# An antibody Fv against a DUF3954 domain-containing protein

The target was a DUF3954 domain-containing protein from Bacillaceae.

Target (residues named without a prefix): MNNKKLVLPKKETIDLTENATYVVSDGKLEKLPMPRTGYGEHVVEWLGGHMHKSVNTEVKKAVRNE

Starting Fv (heavy chain H: and light chain L:, each numbered sequentially): VH: EVQLVESGGGVVQPGGSLRLSCAVSGFTISDYDMHWVRQAPGKGLDWVSLISKGHGYTYYADSVKGRFTISRDSSKNSLYLQMNSLRTEDTALYYCAKNGEDDPGNNVDYFDIWGQGTMVTVSS VL: DIQMTQSPSSLSASVGDRVTITCRASQSVKFVVNWYQQKPGKAPKLLIYVANKLQSGVPSRFSGSGSGTDFTLTISSLQPEDFATYYCQQSFRTPLTFGPGTKVDIK

The predicted pose of the binder on its target:
């Protein structure tokens, strides 16, 4: 009896050839690029079910093989 | 050009209520995270609450949770703090503060613009 | 909650001195520390954000460094307008917390 308009899922295409972290919150896709050094962390803080904060913590190595 | 002007402070007894306002000019209030920060006389800075850009979700310091309510009105470009069940330890100068722009790769809080504050005194 | 401490609580210095203020977090805040200057009767003013980034309009004699738990604000050559109280503040984790402040006075 309850015939409501269907809400279609939001969709995005992401480039699988690029290394990154993706976060979905509040209908938005946020891309966190890989740390520039190739070493580090992505930290995401959630507040009440919402993504609030994102931090990219790069690690600088004393010696790095290129 | 950018200005934050707080108002609504005053003297109240413990258990009383006040509503603070922050009139915003030079930017659209819903485009930035907005905060309340307070400073007791002769003391340091104490974060109180935030309301997020866009969605408008809220978060509170434990010391005020359940007693204070942050809100905004986009049509008046204003931020509010409803303060209920006030205690003597809530006595402070209350600032509204604007979050700065996001940096590439980091979306963090820092307060690039502050108002001058409005004084709240809770005494018997 | 993340506790922030500052050292020293106060200092006296002369114009032209190099001033160093330290800030310590009770646990790692990565590099998400901001520094504010506050003069008597005025609102705080942002100097440094995200450990080492200089806010627009802030003189280059101000600099910040550190990561993890230990952070430093440096004034390379103190000017008369720099006598104020300086606060560090972590924003790695909500609730946001401030250090107790460091007062820089005229010697």
């Amino acid at each position: 009896m309850n015939n409501k308009k269907l809400v279609l899922p939001k969709k995005e295409t992401i480039d699988l050839t690029e290394n990154a972290t993706y976060v979905v919150s509040d209908g938005k896709l946020e891309k966190l690029p890989m740390p520039r050094t190739g070493y580090g962390e992505h930290v995401v803080e959630w507040l009440g079910g919402h993504m609030h904060k994102s931090v990219n913590t790069e690690v600088k190595k004393a010696v790095r093989n290129e | 050009e950018v200005q934050l002007v707080e108002s609504g402070g005053g003297v109240v007894q413990p258990g009383g209520s006040l509503r603070l306002s922050c009139a915003v000019s030079g930017f659209t209030i819903s485009d930035y995270d907005m905060h309340w920060v307070r400073q007791a006389p002769g003391k340091g800075l104490d974060w109180v609450s935030l309301i997020s850009k866009g969605h408008g979700y809220t978060y509170y310091a434990d010391s005020v949770k359940g007693r204070f309510t942050i809100s905004r009105d986009s049509s008046k470009n204003s931020l509010y703090l409803q303060m209920n069940s006030l205690r003597t330890e809530d006595t402070a100068l209350y600032y509204c503060a604007k979050n700065g722009e996001d940096d590439p790769g980091n979306n963090v809080d820092y307060f690039d613009i502050w108002g001058q504050g409005t004084m709240v005194t809770v005494s018997s | 909650d993340i506790q922030m401490t500052q050292s020293p609580s106060s200092l006296s210095a002369s114009v032209g001195d190099r001033v160093t203020i330290t800030c310590r977090a009770s646990q790692s805040v990565k590099f998400v520390v901001n520094w504010y200057q506050q003069k008597p009767g005025k609102a705080p003013k942002l100097l440094i954000y995200v450990a080492n980034k200089l806010q627009s309009g802030v003189p280059s004699r101000f600099s910040g460094s550190g990561s993890g738990t230990d952070f430093t604000l440096t004034i390379s050559s103190l000017q008369p307008e720099d006598f104020a109280t300086y606060y560090c503040q972590q924003s790695f984790r909500t609730p946001l917390t401030f250090g107790p402040g460091t007062k820089v006075d005229i010697k």

All structures and binding outcomes here were predicted by computation, and none came from an experiment.

## CDR-H3 and the light-chain loops

The first design changed G to Y at position H:105 and K to R at position L:30, and was predicted to bind more tightly than the start. In CDR-H3, tyrosine kept a backbone hydrogen bond to N56 and added packing against P33 and N56, which glycine had no side chain to provide. In CDR-L1, arginine preserved the E41 salt bridge and T57 contact while also reaching V55. Either could have helped, and both were carried into the running best.

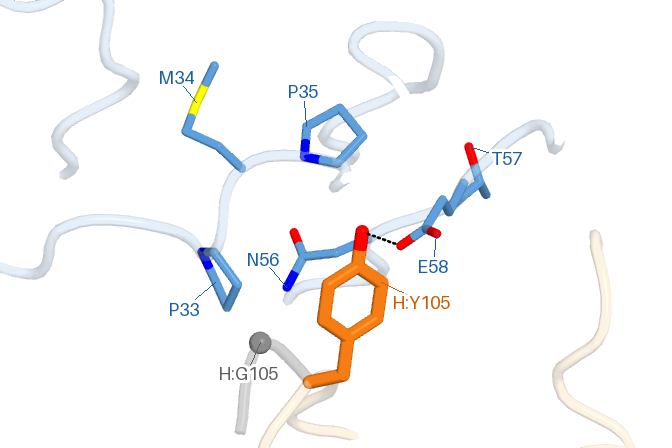
G to Y at H:105 near target P33 and N56, with the old residue gray, the new orange and the target blue. Throughout, dashed lines are the polar contacts of just the one model drawn; the description keeps to bonds found in a majority of the models.

With N to R at position H:106 and V to T at position H:108, computed binding stayed about level, and neither was kept. Arginine lost asparagine's hydrogen bond to the N56 backbone, and the neighboring bond between H:N107 and S54 also went. H:108 only grazed the target in either form. This stretch of CDR-H3 seemed tolerant of change.

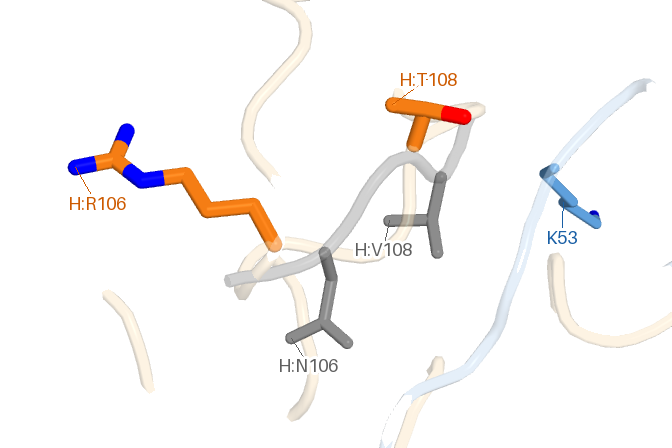
N to R at H:106 and V to T at H:108 near target K53, with the old binder overlaid on the new pose.

Changing F to V at position L:92 decreased predicted affinity. The CDR-L3 phenylalanine had rested against V43 and V55, whereas valine only brushed E45 and V55. Both side chains are hydrophobic, so the likely problem was reach.

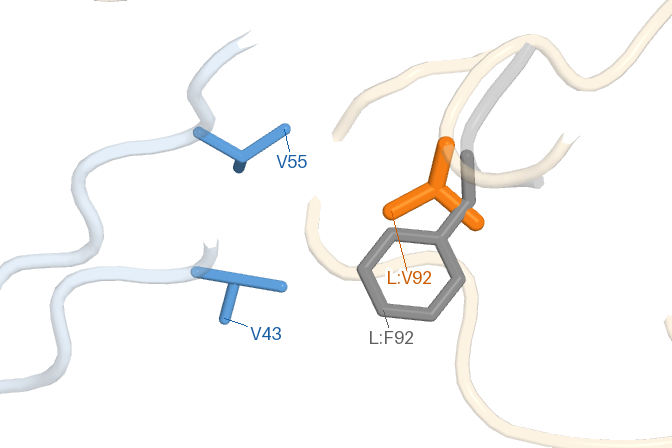
F to V at L:92 beside target V43 and V55.

## CDR-H2 and the surface around target L47

A design combining Y to G at position H:57, N to S at position H:107 and F to Y at position L:31 scored far below the running best. The CDR-H2 tyrosine had packed against L47, H50 and H52 and hydrogen-bonded to H52 and the M51 backbone. Glycine retained none of this. The other two positions kept their contacts, and L:Y31 added a bond to the N56 backbone, leaving the missing H:57 side chain as the main suspect.

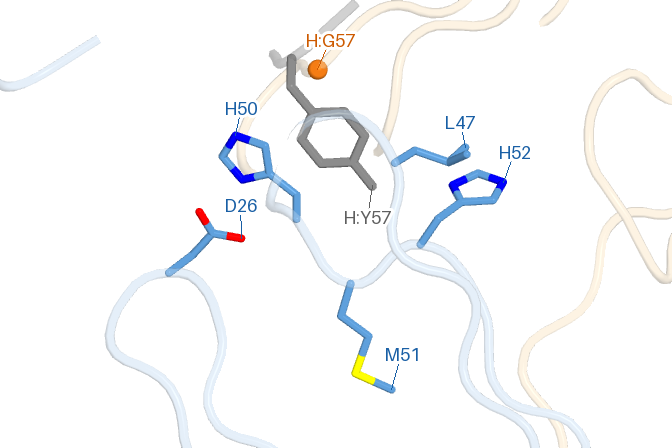
Y to G at H:57 among target L47, H50, M51 and H52.

Predicted affinity hardly moved with H to F at position H:55 and T to S at position L:94, so the running best stood. Phenylalanine lay against D26 and H50 as histidine had, suggesting that either ring could serve. Serine's hydroxyl preserved hydrogen bonding to E45, though the smaller residue lost the L47 contact.

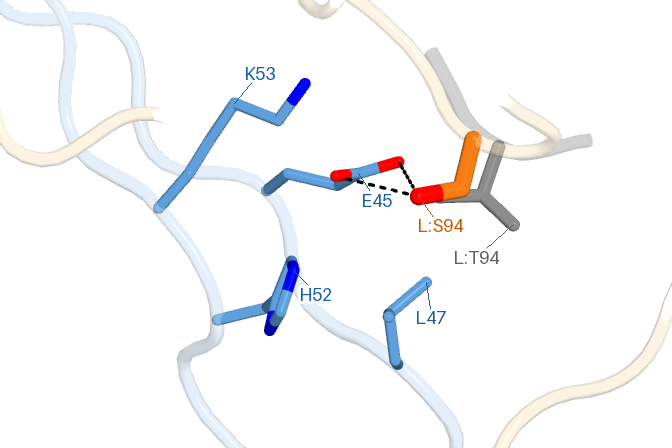
T to S at L:94 near target E45 and L47.

Next came Y to N at position H:57 with T to A at position L:94, and computed binding went down. Asparagine hydrogen-bonded to D26 and H50 but gave up tyrosine's contacts with L47, M51 and H52. Alanine, lacking a hydroxyl, lost the side-chain bond to E45. New polar contacts apparently fell short of compensating, though the cost could not be assigned to one substitution.

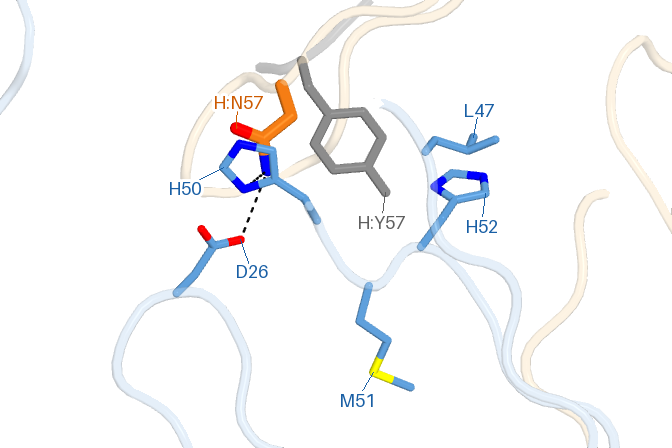
Y to N at H:57 near target D26, H50 and H52.

## Around target H52 and K53

The single substitution of L to D at position L:96 increased predicted affinity. Leucine in CDR-L3 had made only glancing contact with K53, while aspartate formed a salt bridge to it. L:T94 also gained a hydrogen bond to that lysine, although H:Y57 lost its L47 contact. A carboxylate probably suited the positive charge better than a hydrocarbon did, even with H:D109 already paired to it. This became the running best.

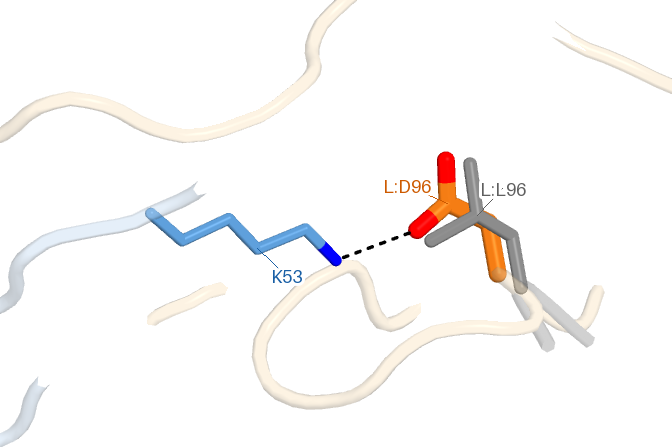
L to D at L:96 beside target K53.

Computed binding fell steeply after Y to M at position H:59 and D to N at position H:109. Methionine still packed against L47, as tyrosine had. Asparagine, similar to aspartate in shape but uncharged, lost both the K53 salt bridge and the H52 hydrogen bond. That pointed to the CDR-H3 charge, without ruling out a cost at H:59.

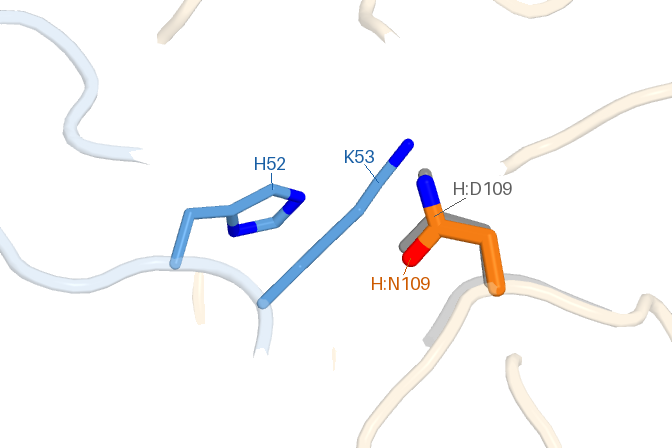
D to N at H:109 beside target H52 and K53.

The design with Y to D at position H:57 and Y to K at position H:105 was predicted to bind much more weakly. Aspartate touched only H50, letting go of M51 and H52. Lysine found a salt bridge with E58 but surrendered tyrosine's packing, which by then covered P33, R36 and N56. One new ion pair seemed a poor exchange for two well-seated rings.

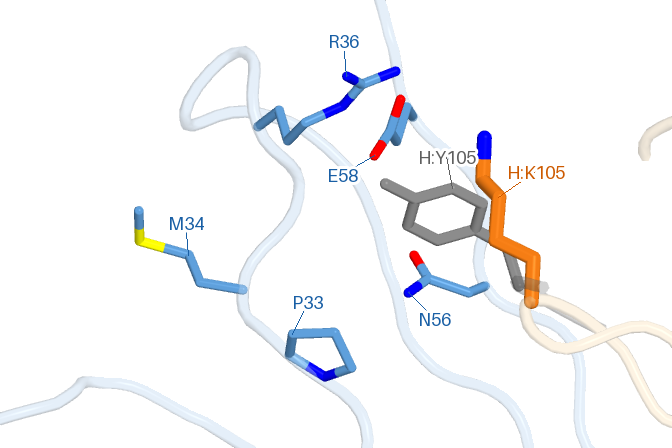
Y to K at H:105 near target P33, R36, N56 and E58.

## Along the target strand from S54 to T57

On its own, F to Y at position L:31 left computed binding essentially unchanged and was not adopted. The ring stayed against T57 and gained a hydrogen bond to the N56 backbone, while H:N106 lost its own bond there, so the two effects may have cancelled. This also strengthened the case against H:G57 in the earlier design that contained both.

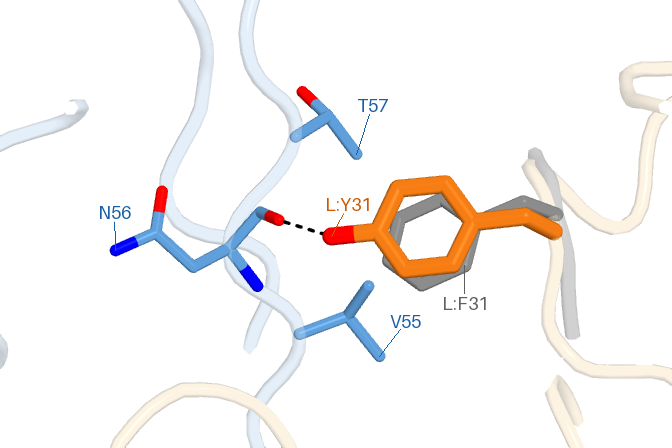
F to Y at L:31 near target V55, N56 and T57.

Together, Y to N at position H:105, R to T at position L:30 and T to D at position L:94 sharply decreased predicted affinity. The complex could not be modelled reliably, so the new contacts were unknown. Plausible causes included losing the ring against P33, removing E41's positive partner and placing an acid beside the acidic E45.

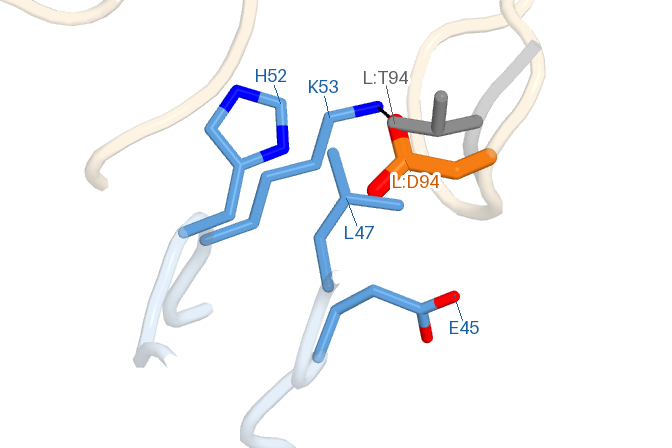
T to D at L:94, shown with target E45, L47 and K53.

Another design made H to F at position H:55, N to D at position H:106 and F to L at position L:92, and scored far below the running best. H:F55 packed against H50 as well as D26, but H:D106 lost the bond to the N56 backbone, and L:L92 held V55 without reaching V43. Since H:F55 had appeared tolerable before, suspicion fell on the other two.

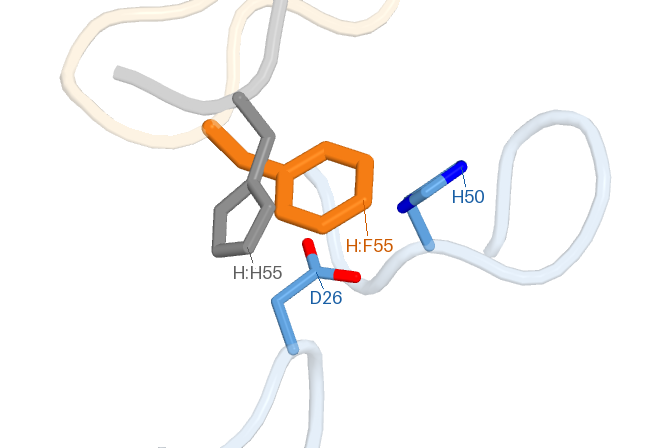
H to F at H:55 beside target D26 and H50.

With D to N at position H:102, N to S at position H:107 and F to N at position L:31, computed binding went up, and all three joined the running best. The contacts offered little explanation. H:102 had no lasting target contact before or after, serine kept the backbone bond to S54, and L:N31 lost the packing against T57. Elsewhere, H:P104 gained contact with P33, perhaps reflecting a small adjustment of CDR-H3.

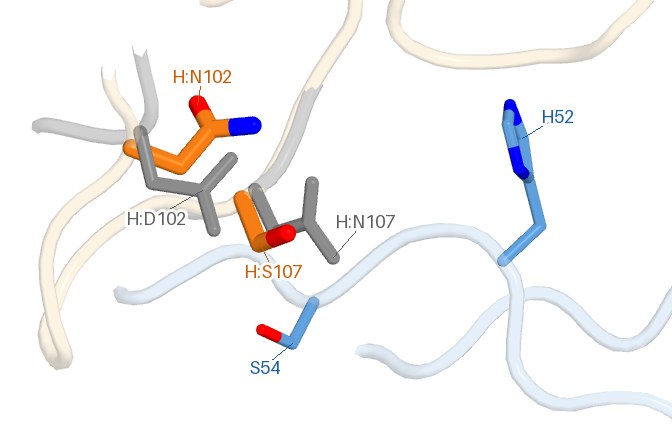
N to S at H:107 and D to N at H:102, shown with target H52 and S54.

Combining D to K at position H:109, V to I at position L:32 and F to V at position L:92 brought a large drop in predicted affinity. No dependable binding pose emerged. Lysine put a positive charge where aspartate had paired with K53, making repulsion plausible, and L:V92 had already been unfavorable alone. The effect of enlarging L:V32, which had rested against V55, could not be separated out.

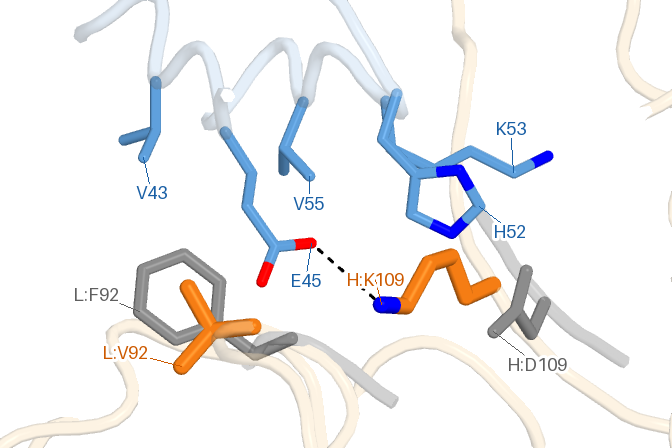
F to V at L:92 and D to K at H:109, shown with target V43, H52, K53 and V55.

## Packing sites from target V43 to V55

A design carrying D to E at position H:33, Y to W at position H:59 and N to G at position L:31 was predicted to bind more weakly. The longer CDR-H1 glutamate reached H52, tryptophan touched G48 as well as L47, and glycine lost a faint contact with V55. Meanwhile, H:L50 stopped packing against H52, and H:Y57 and H:D109 lost their hydrogen bonds to it. New partners for this histidine may have displaced better ones.

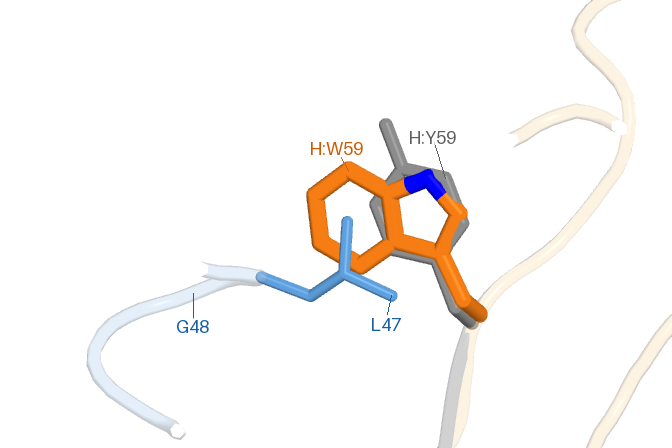
Y to W at H:59 beside target L47 and G48.

Tested alone, F to L at position L:92 lowered computed binding. Leucine again kept V55 and lost V43. Along with the valine result, this suggested that phenylalanine's broad ring was needed to span both target valines.

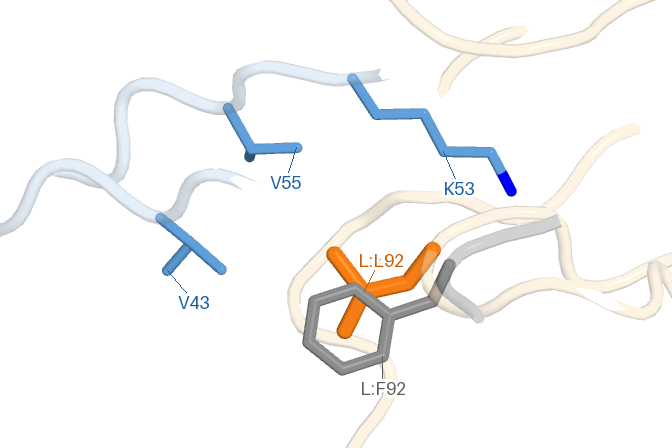
F to L at L:92 near target V43 and V55.

The pairing of L to D at position H:50 with V to T at position H:108 scored far below the running best. In CDR-H2, aspartate replaced leucine's packing against H52 with a hydrogen bond, and H:Y57 lost its bonds to M51 and H52 while engaging D26. H:108 remained marginal to the interface, and threonine there had appeared tolerable earlier, so disruption around H52 was the likelier cause.

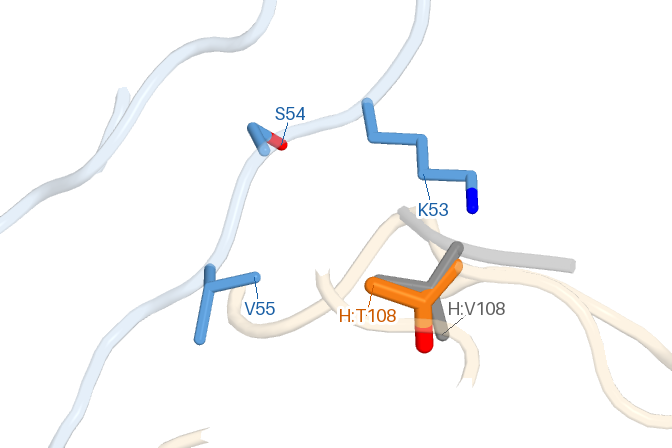
V to T at H:108 near target K53, S54 and V55.

## The interface as a whole

The best design overall was the thirteenth: VH: EVQLVESGGGVVQPGGSLRLSCAVSGFTISDYDMHWVRQAPGKGLDWVSLISKGHGYTYYADSVKGRFTISRDSSKNSLYLQMNSLRTEDTALYYCAKNGENDPYNSVDYFDIWGQGTMVTVSS VL: DIQMTQSPSSLSASVGDRVTITCRASQSVRNVVNWYQQKPGKAPKLLIYVANKLQSGVPSRFSGSGSGTDFTLTISSLQPEDFATYYCQQSFRTPDTFGPGTKVDIK

It carried D to N at H:102, G to Y at H:105, N to S at H:107, K to R at L:30, F to N at L:31 and L to D at L:96. It was predicted to bind far more tightly than the start, with moderate confidence in the modelled interface.

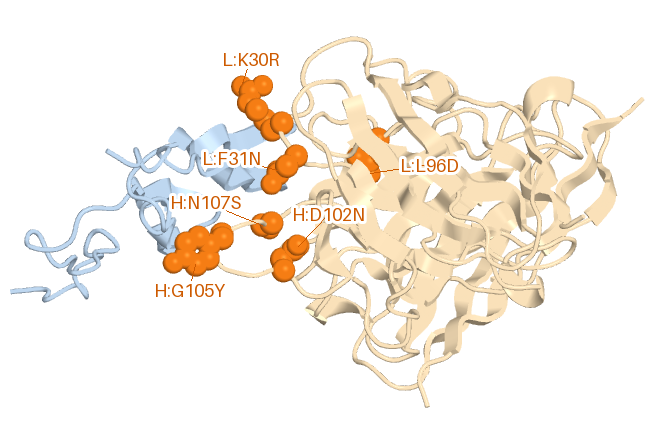
The final complex, with the target pale blue, the binder pale orange and side chains differing from the start as orange spheres.

The predictions favored acidic side chains at L:96 and H:109 to pair with K53, and phenylalanine at L:92 to cover V43 and V55. Single substitutions supported the choices at L:96 and L:92, while the rest were inferred from combinations. Those pointed to tyrosine at H:57 and leucine at H:50 around H52, tyrosine at H:105 against P33, R36 and N56, a positive residue at L:30 facing E41, and a small hydroxyl-bearing residue at L:94 beside E45. The best design also retained CDR-H3 backbone bonds to S54 and N56.

The predictions disfavored designs that removed the rings at H:57, H:105 or L:92, neutralized or reversed the charge at H:109, or rearranged the partners of H52. An added hydrogen bond or salt bridge seldom raised predicted affinity when established contacts were lost along with it.